The target is an Rrf2 family transcriptional regulator from Pseudomonadota, possibly a single domain of it: MRLTRYTDYGLRTLIYLGLKPEGLSTVPEIAACYGISEHHLTKIVGALAHLGHIRTLRGRNGGFSLARK

The starting binder is a nanobody (VHH): QVQLVESGGGLVQAGGSLRLSCAASGRTSIIEAYGWFRQAQGKEREFVATISVGDGRTYYTNSVKGRFTISRDDATNTVYLQMNSLKPEDTAIYYCAAADMDFGPVAYLDFLYDYWGQGTQVTVSS

The site comprises target loop residues M1, R2 and T4, and helical residues R5, Y6, Y9, H39, H40, K43, I44, G46, A47, H50 and L51. It mixes basic side chains with aromatic and aliphatic surface, and the starting nanobody engages it mostly through CDR3. Numbering is sequential along each chain and follows no antibody scheme. Every structure and every gain or loss described here is computed, not measured.

Trial 1 makes two CDR3 swaps in the starting binder. Here D100E+D102Y sharply lowers predicted binding. Binder D100 hydrogen-bonds to target R5, H39 and H40 and forms a salt bridge with K43, while binder D102 only grazes target T4 and Y6. The variant has no reliable pose. Glutamate keeps the charge but may be too long for that network, though the bulky tyrosine could also be responsible.

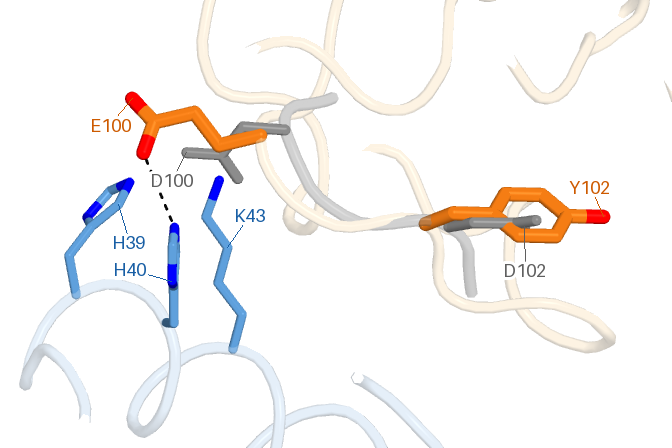
D100E+D102Y is shown near target H39, H40 and K43, with old side chains gray, new ones orange and target residues blue. The close-ups each come from a single predicted structure, whose polar contacts are dashed; the discussion ignores those that don't recur across predictions.

In trial 2, our model estimates that Y108Q+L112D greatly diminishes binding relative to the start. Binder Y108 packs against and hydrogen-bonds to target H50, and binder L112 lies against target K43, with a backbone hydrogen bond to it. The variant cannot be placed with confidence. Both swaps remove nonpolar surface, and an acid offered to the lysine apparently does not compensate.

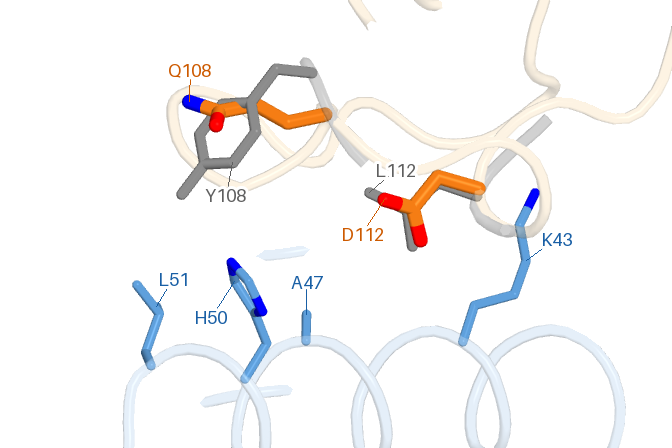
Y108Q+L112D is shown with target K43, A47, H50 and L51.

Here is the call for trial 3, D100E+D114P: predicted binding is far down from the start. Binder D100 and D114 each engage target H39 and K43, and no dependable pose emerges once both change. Proline removes a charge and constrains the backbone, so it may disturb the base of CDR3, but its effect cannot be separated from that of D100E.

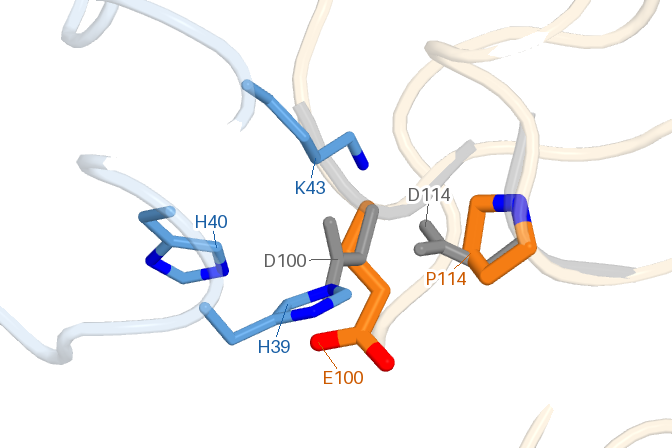
D100E+D114P is laid onto the earlier design's pose beside target H39, H40 and K43.

Incorporating R57W+M101W in trial 4 is predicted to boost affinity. Binder M101 sits among target R5, Y6, Y9, H40 and I44. Tryptophan keeps most of these, trading Y6 for I36, and its broad ring may fill the space better. In CDR2, binder R57 has no stable partner, whereas W57 packs against target R2. Binder S52 and D55 also gain a hydrogen bond and a salt bridge to R2, respectively, perhaps because a repelling positive charge is gone. Binder Y108 lets go of target H50, and binder D100 trades its backbone bond to target R5 for packing on H40. Both swaps carry forward as the current lead.

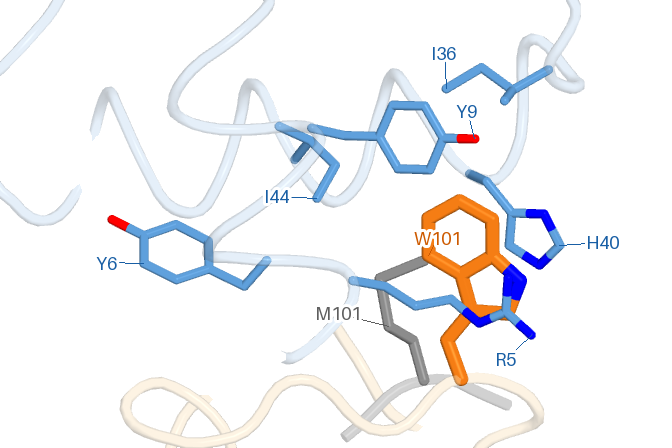
M101W is shown among target R5, Y6, Y9, I36, H40 and I44.

In trial 5, the F103L+F111V variant is set against the current lead, and its modelled binding is far inferior. Binder F103 rests on target Y6, K43 and I44, and binder F111 covers target G46 and A47. With both rings replaced, no convincing pose remains. Smaller aliphatic side chains probably cannot cover the same helical surface.

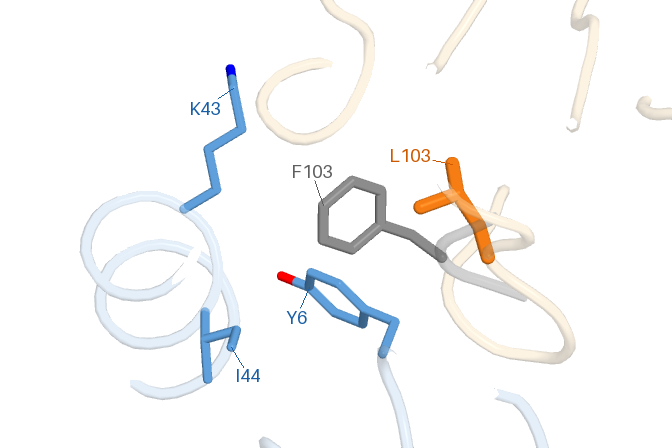
F103L is shown with target Y6, K43 and I44.

Here, in trial 6, P105L+F111S lowers predicted binding. Binder P105 packs against target Y6, but leucine finds no lasting contact. Binder S111 merely brushes target K43, giving up the ring's cover of G46 and A47. Binder Y108 regains target H50, but contacts elsewhere with target R5, I36 and I44 are lost, suggesting that the effect spreads along CDR3.

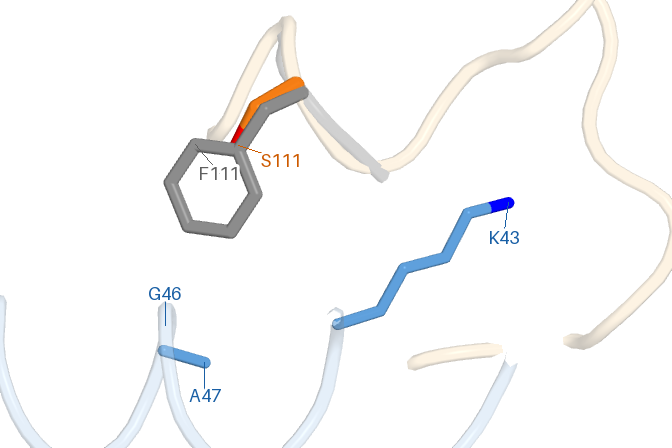
F111S is shown with target K43, G46 and A47.

For trial 7, our model estimates that F103Y+V106S boosts binding. Binder Y103 keeps a ring against target Y6 and K43, though it loses I44. Binder S106 retains valine's packing on target Y6 and adds a hydrogen bond, which suits a partner offering both a ring and a hydroxyl. Binder W101 now touches target Y6, and binder D102 touches target T4. The losses are binder D100's salt bridge to target K43, binder D102's backbone bond to target R5 and binder P105's contact with target Y6. Both swaps enter the current lead, and neither can be credited alone.

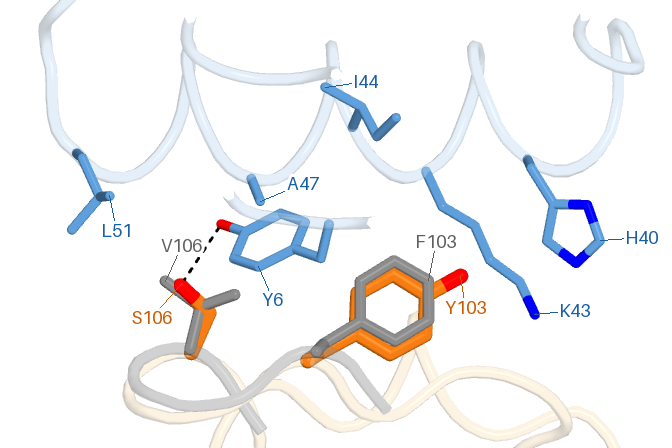
F103Y+V106S is shown with target Y6, H40, K43, I44, A47 and L51.

The call for trial 8, W101Q+D114H, is that computed binding is steeply down. Binder W101 contacts target R5, Y6, Y9, H40 and I44 and hydrogen-bonds to H40, while binder D114 pairs with target H39 and K43. The variant yields no trustworthy pose. Glutamine lacks the broad ring and histidine lacks the negative charge, so either swap could remove an anchor.

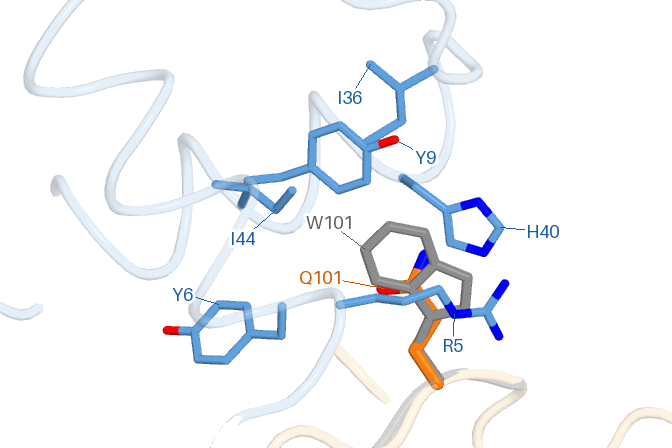
W101Q is laid onto the earlier design's pose among target R5, Y6, Y9, I36, H40 and I44.

Incorporating D102Y+Y103N in trial 9 is expected to reduce affinity greatly. In the current lead, binder D102 forms a salt bridge with target R2 and touches T4, and binder Y103 lies against target Y6 and K43. No pose is well supported after the swaps. Moving the ring back one position, at the cost of the acid, seems a poor substitute.

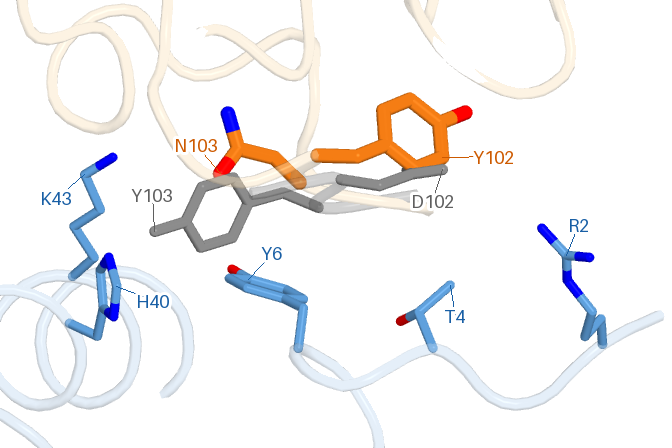
D102Y+Y103N is shown with target R2, T4, Y6, H40 and K43.

Trial 10 sets D102Q+Y103I against the current lead, and its predicted binding is far inferior. The same contacts are at stake, and again the binder cannot be placed reliably. Glutamine stays polar and isoleucine is hydrophobic, which suggests that the site needs something more specific: the charge at binder 102, the ring at 103, or both.

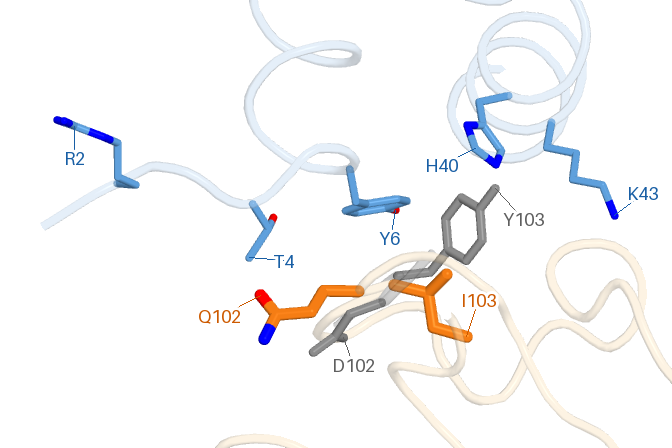
D102Q+Y103I is shown with target R2, T4, Y6, H40 and K43.

Here, in trial 11, W101Y+G104D lowers modelled binding. Binder Y101 retains target R5, Y6 and H40 but loses Y9, I44 and the hydrogen bond to H40. Binder D104 makes a salt bridge with target R2, which glycine hardly reaches. Binder P105 regains target Y6, while binder D102 leaves target T4. The new charge pair may be too little to offset a smaller ring or the loss of glycine's flexibility.

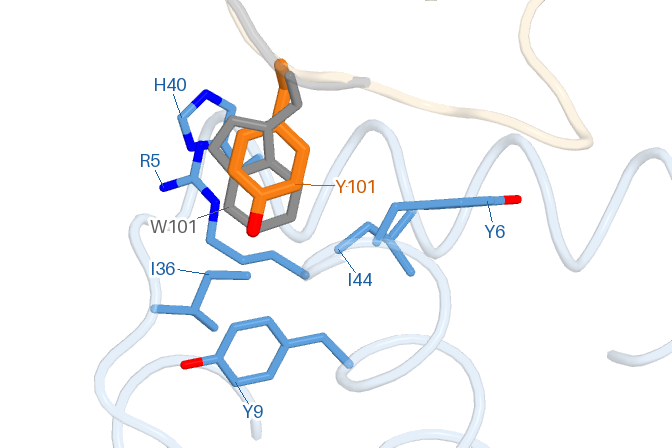
W101Y is shown among target R5, Y6, Y9, I36, H40 and I44.

In trial 12, our model estimates that D55R+D100S greatly diminishes binding. Binder S100 keeps the aspartate's hydrogen bond to target H40, though not its charge. In CDR2, the salt bridge from binder D55 to target R2 gives way to a glancing contact with T4, and binder S52, W57 and D102 all lose R2 too. Removing two acids and adding an arginine plausibly makes the binder too positive for this basic site.

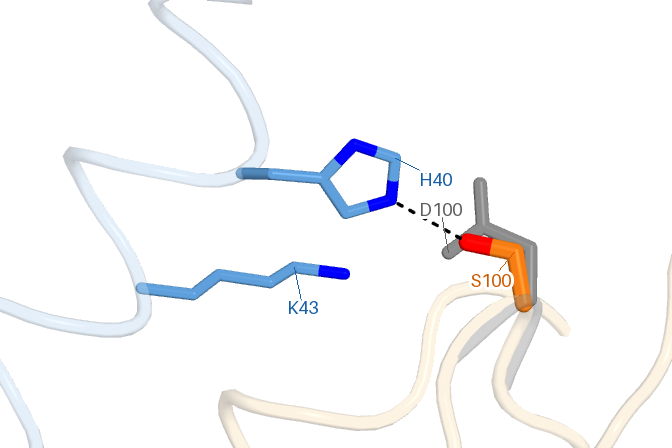
D100S is shown with target H40 and K43.

Here is the call for trial 13, D55Q+P105E: predicted binding is up. Binder Q55 gives up the salt bridge to target R2 and has no regular partner. Binder E105 just reaches target M1, where proline has no stable contact. Binder S52 also loses target R2, and binder D102 loses target T4. These contacts do not explain the gain, although the pair does preserve net charge. Both swaps join the current lead.

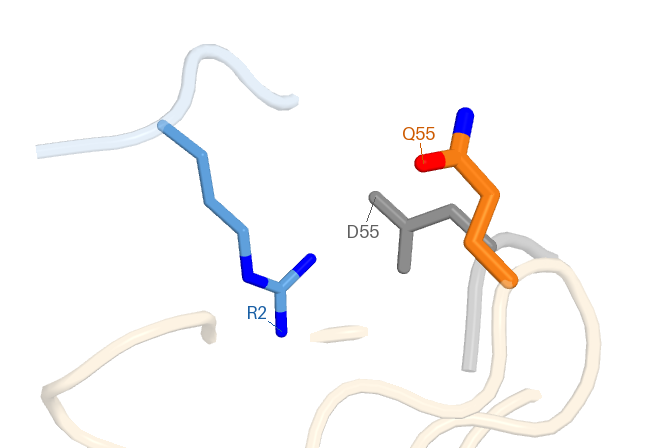
D55Q is shown with target R2.

Incorporating W101Y+L112G in trial 14 is predicted to reduce affinity sharply. Tyrosine at binder 101 again loses target Y9, I44 and the hydrogen bond to H40. Binder G112 keeps the backbone bond to target K43 but has no side chain to lay along it. Closer contact between binder E105 and target M1 appears small beside this lost packing.

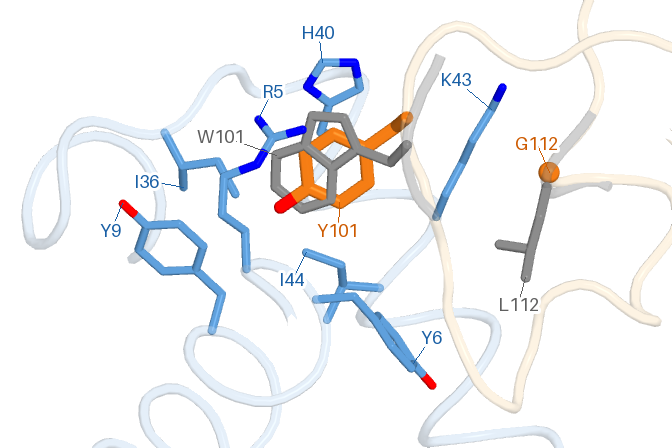
W101Y+L112G is shown with target R5, Y6, Y9, I36, H40, K43 and I44.

In trial 15, the D100Q+L109E variant is compared with the current lead, and its computed binding is far inferior. Binder Q100 touches target H40 without the aspartate's hydrogen bond. Binder L109 packs against target A47 and H50, whereas glutamate keeps H50, adding a hydrogen bond, but leaves A47. Binder Y108 and F111 lose target H50 and A47, respectively, so the charge may unsettle a largely nonpolar patch.

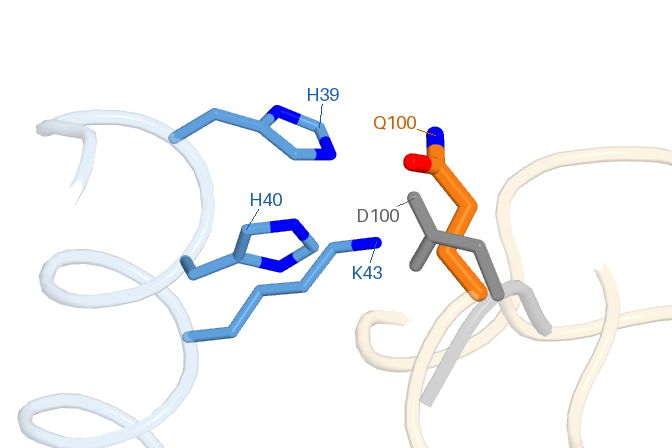
D100Q is shown with target H39, H40 and K43.

Here, in trial 16, G104Q+F111Y greatly lowers predicted binding. Binder Q104 replaces glycine's faint contact with target R2 by hydrogen bonds to T4 and T7. Binder Y111 bonds to the backbone of target K43, G46 and A47, and its packing shifts from A47 to K43. Binder D100 regains its backbone bond to target R5. However, binder W57 and D102 lose target R2, and binder Y108 loses target H50. The new bonds may come at the price of shifting the loop off more useful contacts.

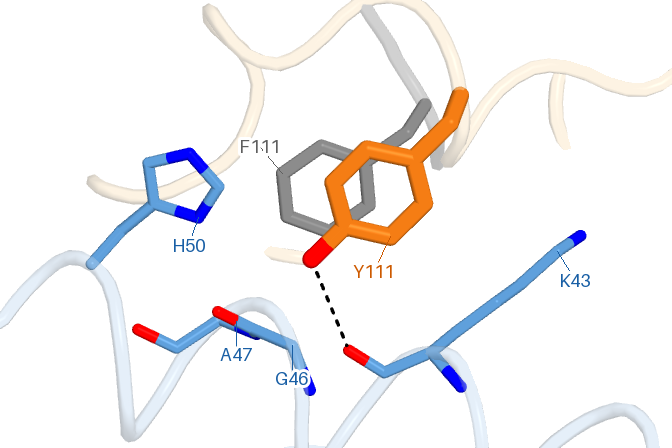
F111Y is shown with target K43, G46, A47 and H50.

For trial 17, our model estimates that Y103L+L109D severely diminishes binding. The swaps take the binder's ring away from target Y6 and K43 and put a short acid where leucine meets target A47 and H50. No credible pose results, so lost packing is only a likely cause, though it agrees with earlier trials at both positions.

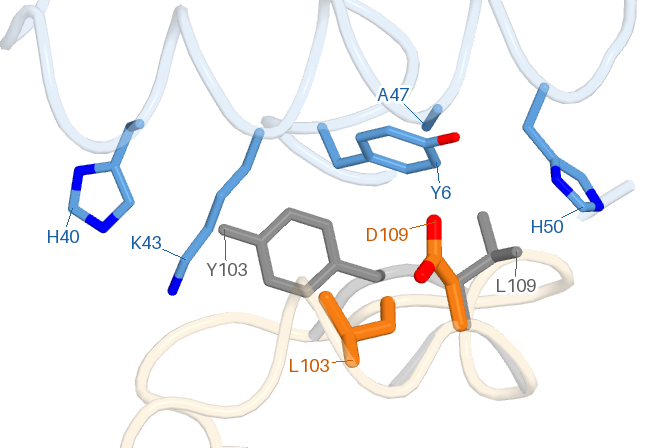
Y103L+L109D is laid onto the earlier design's pose beside target Y6, H40, K43, A47 and H50.

The best design overall comes from trial 13 and carries D55Q+R57W+M101W+F103Y+P105E+V106S. Its interface is confidently modelled, and its predicted binding is far better than that of the start. Its sequence is: QVQLVESGGGLVQAGGSLRLSCAASGRTSIIEAYGWFRQAQGKEREFVATISVGQGWTYYTNSVKGRFTISRDDATNTVYLQMNSLKPEDTAIYYCAAADWDYGESAYLDFLYDYWGQGTQVTVSS

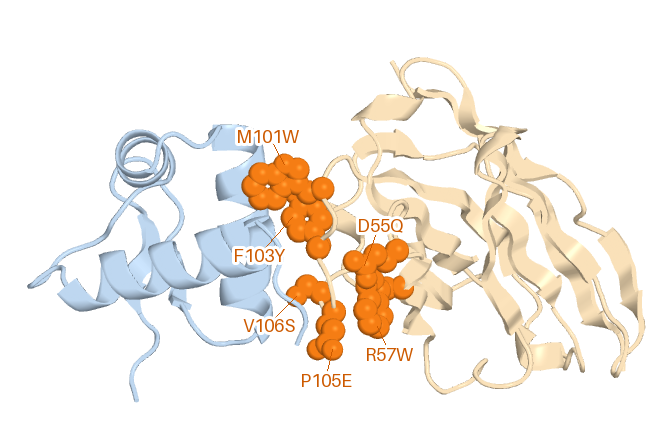
The whole final complex is shown with the target pale blue, the binder pale orange and side chains that differ from the start as orange spheres.

The predictions favor an aromatic core in CDR3, though every trial pairs two swaps, so preferences at single positions remain inferences. The favored binder has tryptophan at 101 against target R5, Y6, Y9, H40 and I44, a ring at 103 against target Y6 and K43, and phenylalanine at 111 over target G46 and A47. Binder Y103 does well alongside S106, which hydrogen-bonds to target Y6. Binder Y108, L109 and L112 extend the packing over target H50, A47 and K43.

Around that core, the predictions favor acids facing the target's basic residues and histidines: binder E32 at target R5, binder D100 at target H40, binder D102 at target R2, and binder D114 at target H39 and K43. In CDR2, binder W57 packs against target R2 and binder Y59 hydrogen-bonds to it, while the acid at binder 55 is dispensable when 105 gains one. The predictions disfavor variants that shrink the core rings, put acids or glycine in place of the contacting leucines, replace D100, D102 or D114, or add positive charge near target R2. A new hydrogen bond or salt bridge tends not to pay when existing packing is lost with it.